How can a small protein grip a surface that combines strand backbone, greasy side chains and charged loops? This site on a bacterial ASCH domain-containing protein presents all three, and any polar group that a binder buries there gives up its water and needs a new partner.

The target sequence is: MKQATSPSVWWFEKNKEELPKVGDIAIVTDWNGNPKAIIRTTKVEIVKYKDITPEYAQLEGEGNKTLEYWKKVHWDYYTEEMNKFGEKPNEEMKIVCEYFETIW

The starting design, a 93-residue minibinder, is: MSRLLALRIREKDNTDDEIDVELIDVEADGGRLSLKFRVRTPDGREYMLQIEVDVDADGDVVSKEYVVSDDGDVEVEAVRSGSFFRVEVILLR

Here is the predicted structure of the unmutated complex.
Amino acid sequence: MKQATSPSVWWFEKNKEELPKVGDIAIVTDWNGNPKAIIRTTKVEIVKYKDITPEYAQLEGEGNKTLEYWKKVHWDYYTEEMNKFGEKPNEEMKIVCEYFETIW
Amino acid sequence: MSRLLALRIREKDNTDDEIDVELIDVEADGGRLSLKFRVRTPDGREYMLQIEVDVDADGDVVSKEYVVSDDGDVEVEAVRSGSFFRVEVILLR
């Protein structure tokens, strides 16, 4: 089953980083730095927060996989990261819908 | 919360060519990860790329080493990118 992750475009712009690209490989580690999974980016789409769909929320698979839960968790997440710079999320903000497959 | 080390393998001066990257072996021991990839370029060249990564108890990458079989023309750059550590492997001609 494919999974996704949803960083904000704001994060990449704030940190002056390139957006994810198809073919990128990432190593997922736990809190102690132990490798737990390897993923490969398969698709990247830019979608406004307000336009995130229930289908996408289910694919990402957080919590009960509902859009309502997805929005709550991600709004809190973006709020926490943006507050560090005195900024706030909004419904028009761009989200990087990064799809991946687990390869290890 | 998980940490990510991002790797990008690309050809020099090429933004659109598709390369085929296949993970063929993974060894993990404590905080050390050894990855072996088979890399195929669109023009039919093939390399074996082995990447060794050490991650400390805080989840930070503290060392990395790269070995390319067949002495192919590659250049490896490591780029720290926010909370990600990104490694770019540049295939040379």
């Amino acid at each position: 089953m494919k999974q996704a992750t949803s960083p904000s475009v704001w994060w990449f712009e704030k940190n002056k980083e390139e957006l994810p690209k198809v073919g990128d490989i990432a190593i997922v580690t736990d809190w102690n730095g132990n490798p737990k999974a390897i993923i490969r980016t398969t698709k990247v789409e830019i979608v406004k927060y307000k336009d995130i769909t229930p289908e996408y929320a289910q694919l990402e698979g957080e919590g009960n996989k509902t859009l309502e839960y997805w929005k709550k968790v991600h709004w809190d997440y973006y709020t926490e990261e943006m507050n560090k710079f005195g900024e706030k999320p909004n419904e028009e903000m761009k989200i990087v819908c990064e799809y991946f497959e687990t390869i290890w | 919360m998980s940490r990510l080390l991002a790797l990008r393998i690309r050809e020099k001066d090429n933004t659109d060519d598709e390369i085929d990257v296949e993970l063929i072996d993974v060894e993990a021991d404590g905080g050390r990860l050894s990855l072996k990839f088979r890399v195929r370029t669109p023009d039919g060249r093939e390399y074996m790329l082995q990447i060794e990564v050490d991650v400390d108890a805080d989840g930070d990458v503290v060392s990395k080493e790269y070995v390319v079989s067949d002495d192919g023309d590659v250049e490896v750059e490591a780029v720290r990118s926010g909370s990600f550590f990104r490694v770019e492997v540049i295939l040379l001609r």

All structures and binding changes here are computed from predicted interfaces, not measured. At the start, the binder's first strand pairs with the target strand running from Ile25 to Thr29. Each design is made from, and compared with, the best one so far, called the current lead.

What happens when binder leucine 5, in the first strand, and valine 26, in the second, both become tyrosine? Predicted affinity is lower. In the lead, Leu5 rests against target Ile27 and Val26 against target Ile38 and Trp104, but the variant cannot be placed with confidence. The large rings may crowd these spots, though neither mutation can be blamed alone.

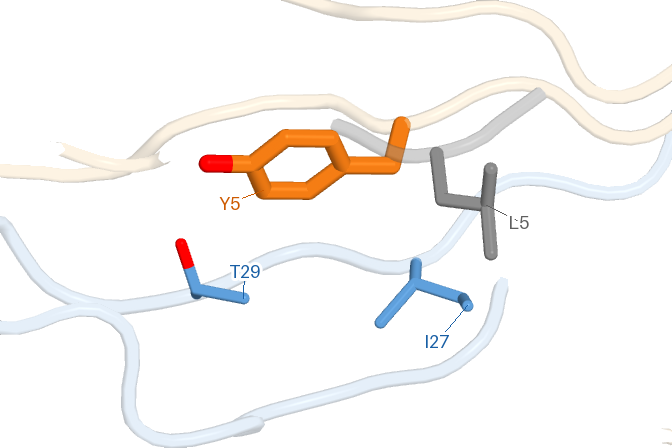
Leucine 5 to tyrosine is shown near target Ile27 and Thr29, with the old side chain gray, the new one orange and target residues blue. In every panel, a dashed line is a polar contact in that particular model; the text counts only contacts that most of the models share.

How does leucine 23 to arginine, in the binder's second strand, fare? Predicted binding is about the same, and the lead stays. Leu23 touches target Ile38 and Ile103, whereas arginine finds no lasting partner. A new contact between binder Met1 and target Lys36 may offset the loss.

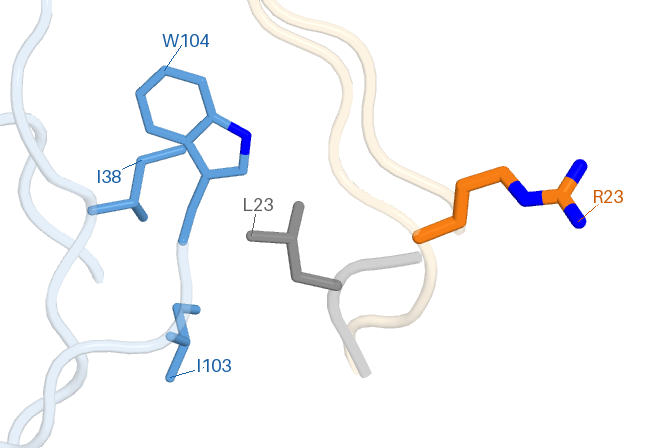
Leucine 23 to arginine is shown with target Ile38, Ile103 and Trp104.

Does shortening binder leucine 5 to valine matter? The design comes out roughly level in the prediction and is not kept. Valine preserves the backbone hydrogen bond to target Ile27 but loses the packing against it. The binder also shifts, bringing its Leu4 to target Ala26 and its Arg80 to target Phe12 and Glu98, which may compensate.

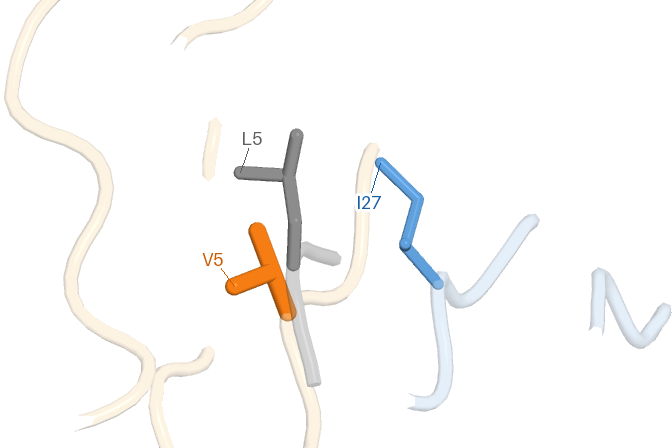
Leucine 5 to valine appears beside target Ile27.

What follows from arginine 3 to isoleucine, early in the binder's first strand? Predicted affinity is far higher, and this becomes the current lead. Arg3 makes a backbone hydrogen bond with target Thr29, while Ile3 only grazes target Ala26 and Ile27, so these contacts do not explain the gain. Isoleucine favors strand conformations and may help settle the pairing, in which binder Ser2 now bonds to target Thr29 and binder Leu4 to target Ile27.

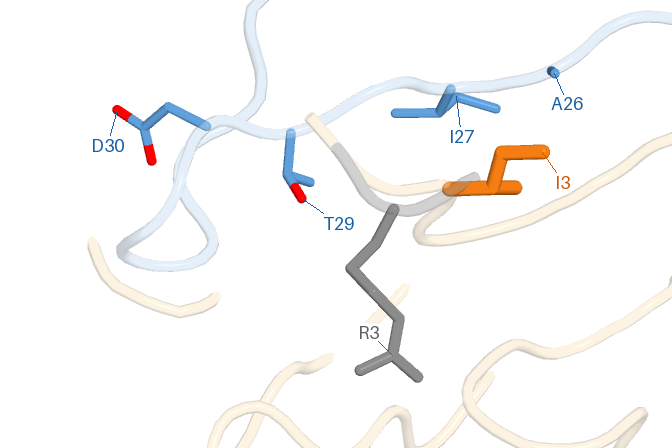
Arginine 3 to isoleucine is drawn with target Ala26, Ile27, Thr29 and Asp30.

What about isoleucine 90 to leucine, in the binder's seventh strand? The prediction hardly moves, leaving the lead in place. Neither residue keeps contact with the target, and exchanging similar nonpolar side chains away from the interface plausibly matters little.

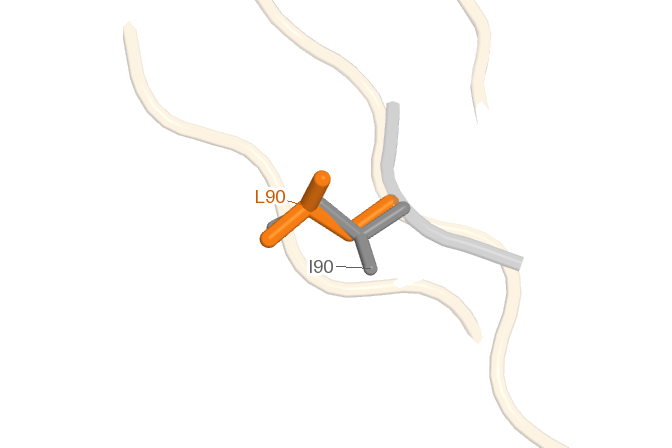
Isoleucine 90 to leucine is shown with no target residue close enough to draw.

How do binder leucine 5 to isoleucine and arginine 8 to asparagine, both in the first strand, work together? They are predicted to weaken binding greatly. Arg8 forms salt bridges with target Glu18 and Asp24, hydrogen-bonds to the Leu19 backbone and lies against Lys21. The short, neutral asparagine manages only a hydrogen bond to Asp24. Ile5 retains leucine's contacts, although binder Leu4 loses its packing against target Ile27. Losing arginine is the likelier cause, but the pair does not isolate it.

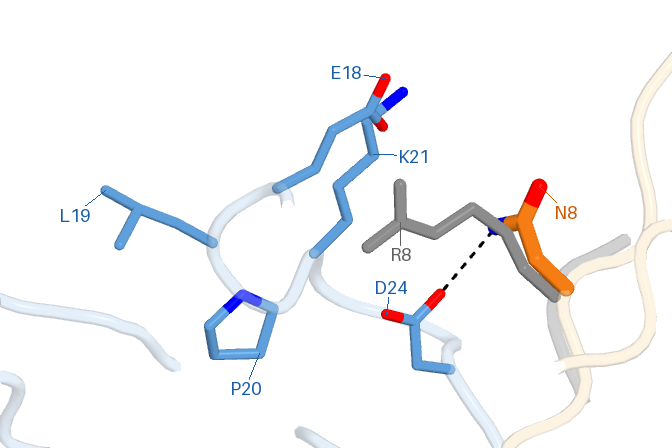
Arginine 8 to asparagine is shown with target Glu18, Leu19, Pro20, Lys21 and Asp24.

What if binder leucine 7, in the first strand, changes to arginine, and isoleucine 19, in a loop, to aspartate? This is a far poorer predicted binder. Leu7 lies against target Ile25 and bonds to its backbone, while Ile19 has no regular target partner. No reliable arrangement emerges for the variant. A charge beside Ile25 could be costly, or either mutation could disturb the binder's fold.

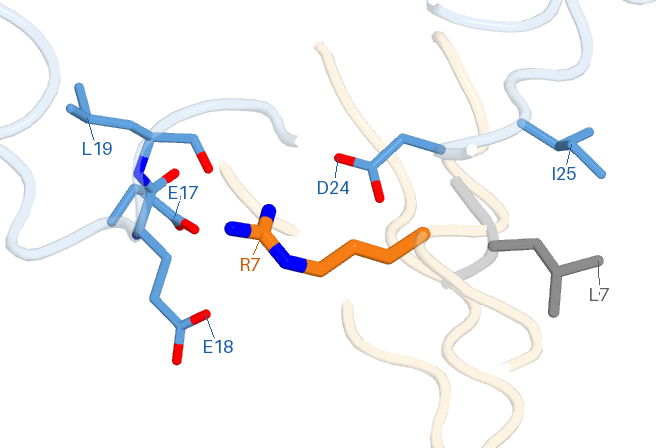
Leucine 7 to arginine is overlaid on the lead's pose near target Glu17, Glu18, Leu19, Asp24 and Ile25.

Where does a design land with binder arginine 8 to alanine and, in the third strand, phenylalanine 37 to glutamine? It comes out far behind in the prediction, and its position on the target is uncertain. Alanine cannot reproduce arginine's salt bridges to target Glu18 and Asp24, and glutamine puts a polar amide where a ring covered target Ile25. Either loss could contribute.

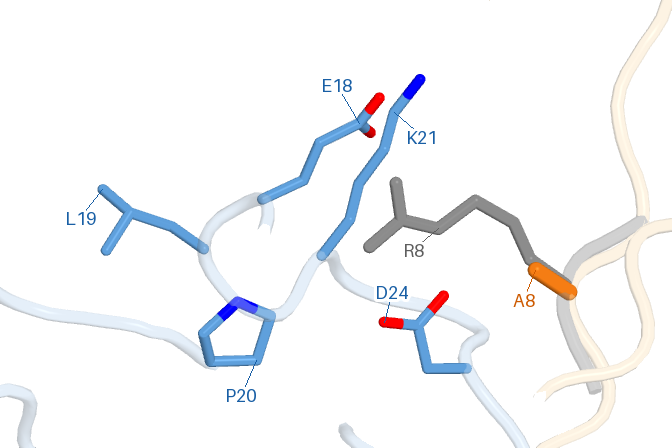
Arginine 8 to alanine is overlaid on the lead's pose near target Glu18, Leu19, Lys21 and Asp24.

What do binder leucine 4 to methionine and valine 26 to isoleucine do? Predicted affinity is essentially unchanged, so neither is carried forward. In the first strand, Met4 keeps the backbone bond to target Ile27, while its packing moves from Ile27 and Thr29 to Thr29 and Gly33. Binder Ile26 stays on target Trp104 and trades Ile38 for Pro35. Both positions seem to accept modest nonpolar substitutions.

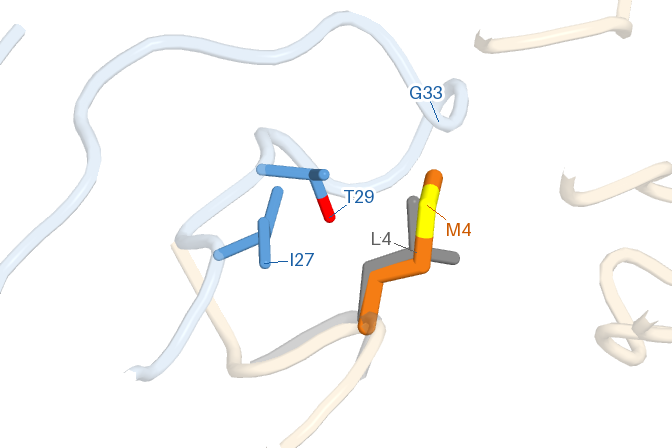
Leucine 4 to methionine appears with target Ile27, Thr29 and Gly33.

What is the effect of leucine 35 to tryptophan, in the binder's third strand? The mutation is expected to hurt. Both side chains contact target Ile27, so no lost partner explains the result. The bulky indole may simply fit this space less comfortably than leucine.

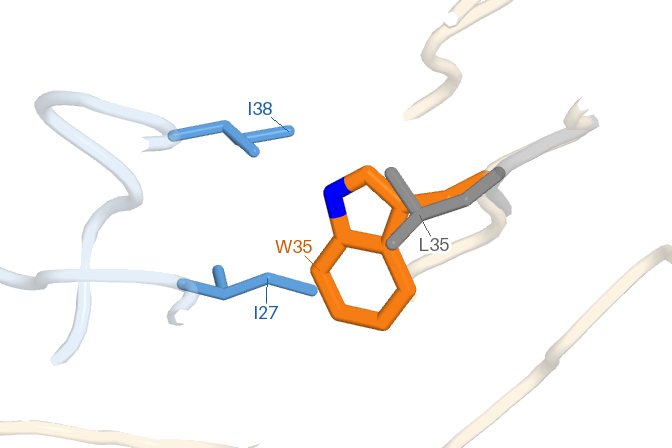
Leucine 35 to tryptophan is drawn beside target Ile27 and Ile38.

How does the binder respond to valine 79 to arginine plus serine 81 to alanine, in its sixth strand? It is a better predicted binder and becomes the current lead. Val79 has no persistent target contact, but Arg79 forms a salt bridge with target Glu17. Ala81 rests against that glutamate in place of serine's hydrogen bond, and binder Phe84 gains contact with target Trp11. The new charge pair is a plausible reason, though the mutations are not tested separately.

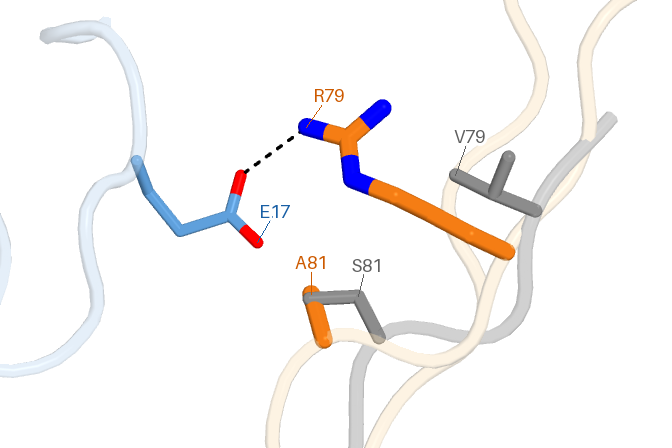
Valine 79 to arginine and serine 81 to alanine are shown with target Glu17.

What comes of binder alanine 28 to lysine, in the second strand, together with leucine 35 to arginine? Predicted affinity is much lower. In the lead, Ala28 brushes target Pro35 and Leu35 meets target Ile27, whereas the variant has no dependable placement. Long, charged side chains probably suit this nonpolar patch poorly.

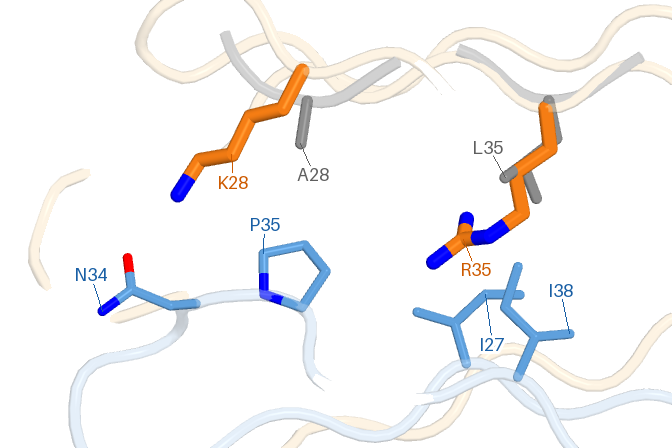
Alanine 28 to lysine and leucine 35 to arginine are overlaid on the lead's pose near target Ile27, Asn34, Pro35 and Ile38.

And binder arginine 8 to aspartate with leucine 35 to glutamine? These are expected to hurt badly, and the model cannot settle on a bound arrangement. Aspartate would bring negative charge toward target Glu18 and Asp24, arginine's former partners, while glutamine would replace leucine's greasy contact with target Ile27. Repulsion and lost packing may both be at work.

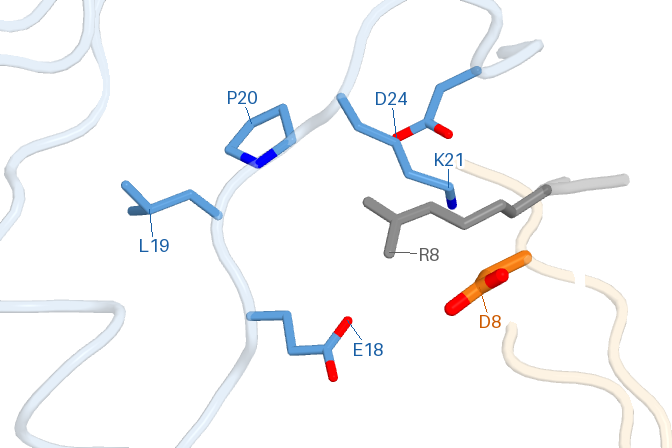
Arginine 8 to aspartate appears with target Glu18, Leu19, Pro20, Lys21 and Asp24.

What if the binder's second strand takes leucine 23 to phenylalanine and valine 26 to aspartate? The design falls far behind in the prediction. Phe23 keeps contact with target Trp104, exchanging Ile103 for Ile38. Asp26, however, only skims target Pro35 and Trp104, where valine sat against Ile38 and Trp104, and binder Leu33 loses target Ile27. A carboxylate in this hydrophobic area is the more likely culprit, although phenylalanine may share the blame.

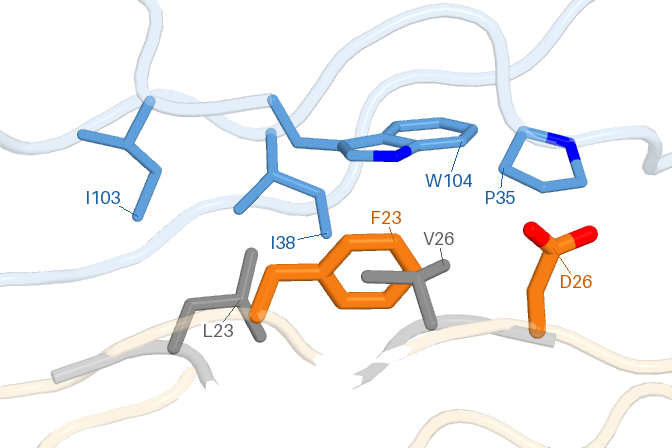
Leucine 23 to phenylalanine and valine 26 to aspartate are shown with target Pro35, Ile38, Ile103 and Trp104.

Does binder leucine 4 to valine make a difference? Predicted binding holds about steady, and the lead is retained. Valine keeps both the backbone bond to target Ile27 and the packing against Ile27 and Thr29, while binder Met1 picks up target Lys36. Leucine's extra length appears unnecessary here.

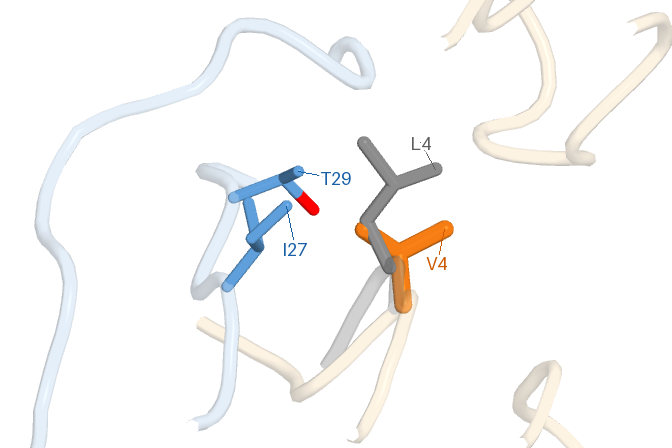
Leucine 4 to valine is drawn with target Ile27 and Thr29.

How does binder leucine 23 to aspartate fare alongside phenylalanine 84 to isoleucine, in the seventh strand? The pair is predicted to weaken binding sharply. Ile84 still meets target Trp11, but Asp23 gives up leucine's contacts with target Ile103 and Trp104. Binder Ser2 also loses a hydrogen bond to target Thr29, and binder Leu4 and Phe37 lose their packing against target Ile27 and Ile25, respectively. Since arginine at position 23 is tolerated in the starting design, the cause may be aspartate in particular, a poor strand former, or the change at 84.

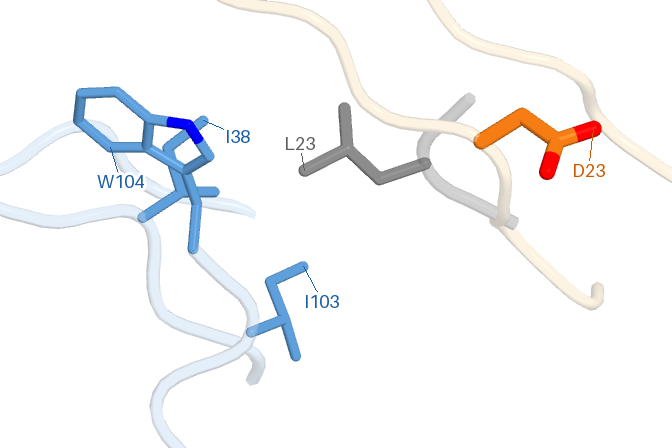
Leucine 23 to aspartate appears with target Ile38, Ile103 and Trp104.

What does arginine 10 to tyrosine, in the binder's first strand, bring? Predicted affinity is much the same, and the mutation is not kept. Neither side chain engages the target consistently. Elsewhere, binder Val21 gains contact with target Ile25 while binder Arg8 comes near the like charge of target Lys21, effects that may cancel.

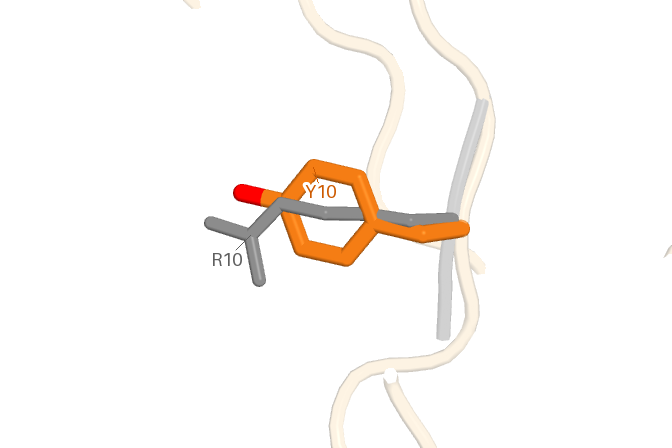
Arginine 10 to tyrosine is shown with no target residue within drawing range.

What happens with serine 2 to leucine and leucine 5 to isoleucine in that same binder strand? The design roughly ties in the prediction, so the lead stands. Leu2 trades serine's hydrogen bonds to target Thr29 for contact with Val28, and Ile5 preserves leucine's interactions with target Ile27. Binder Leu4 lets go of Ile27, but binder Ile3 bonds to the Thr29 backbone and joins Met1 against target Trp31. This end of the strand seems able to pair in more than one way.

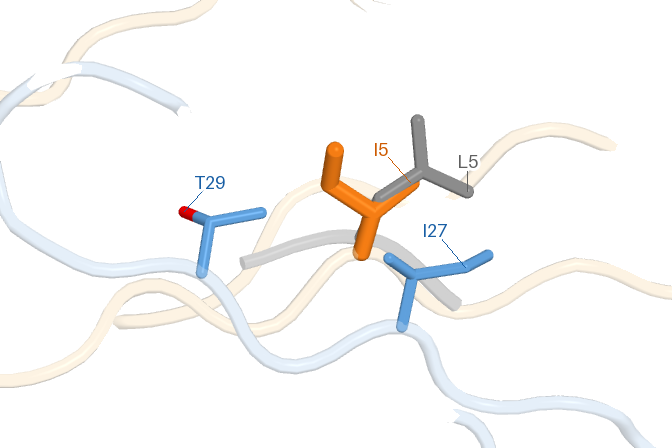
Leucine 5 to isoleucine is drawn beside target Ile27 and Thr29.

What results from binder alanine 6 to valine, in the first strand, with aspartate 60 to glutamine, in a loop? Predicted affinity is higher, making this the current lead. Ala6 only brushes target Ile25 and Ala26, whereas Val6 sits against Asp24. Binder Val21 and Leu23 gain target Ile25 and Ile38, respectively, though binder Ser2 loses a hydrogen bond to target Thr29 and binder Leu33 leaves target Ile27. Valine may improve the strand's fit. Position 60 has no stable target contact before or after, but removing its charge could also contribute.

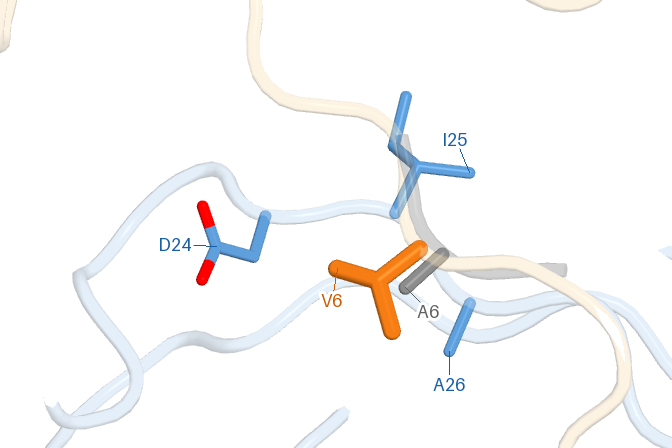
Alanine 6 to valine appears with target Asp24, Ile25 and Ala26.

This last lead is the best design overall, a far better predicted binder than the start, with a confidently modelled interface. It carries arginine 3 to isoleucine, alanine 6 to valine, aspartate 60 to glutamine, valine 79 to arginine and serine 81 to alanine.

Its sequence is: MSILLVLRIREKDNTDDEIDVELIDVEADGGRLSLKFRVRTPDGREYMLQIEVDVDADGQVVSKEYVVSDDGDVEVEARRAGSFFRVEVILLR

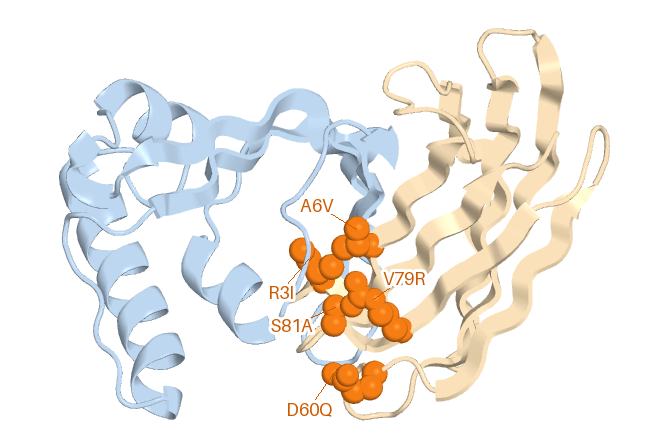
The final complex shows the target in pale blue and the binder in pale orange, with side chains that differ from the start as orange spheres.

Against this target, the predictions favor a binder strand whose positions 2, 4, 5 and 7 pair with the backbone of target Thr29, Ile27 and Ile25, with branched nonpolar residues at binder positions 3 and 6. Beside it, they favor a hydrophobic face: binder Val21 and Phe37 on target Ile25, binder Leu5 and Leu35 on target Ile27, and binder Leu23 and Val26 on the target patch of Ile38, Ile103 and Trp104. Positive charge is favored opposite the acidic residues, with binder Arg8 reaching target Glu18 and Asp24, and binder Arg79 and Arg86 reaching target Glu17.

Modest nonpolar swaps at binder positions 4, 5 and 26 are predicted to change little. The predictions argue against tryptophan at 35 and, on the less direct evidence of paired mutations, against replacing Arg8, putting tyrosines at 5 and 26, placing aspartate at 23 or 26, or introducing polar or charged side chains at 7, 35 and 37.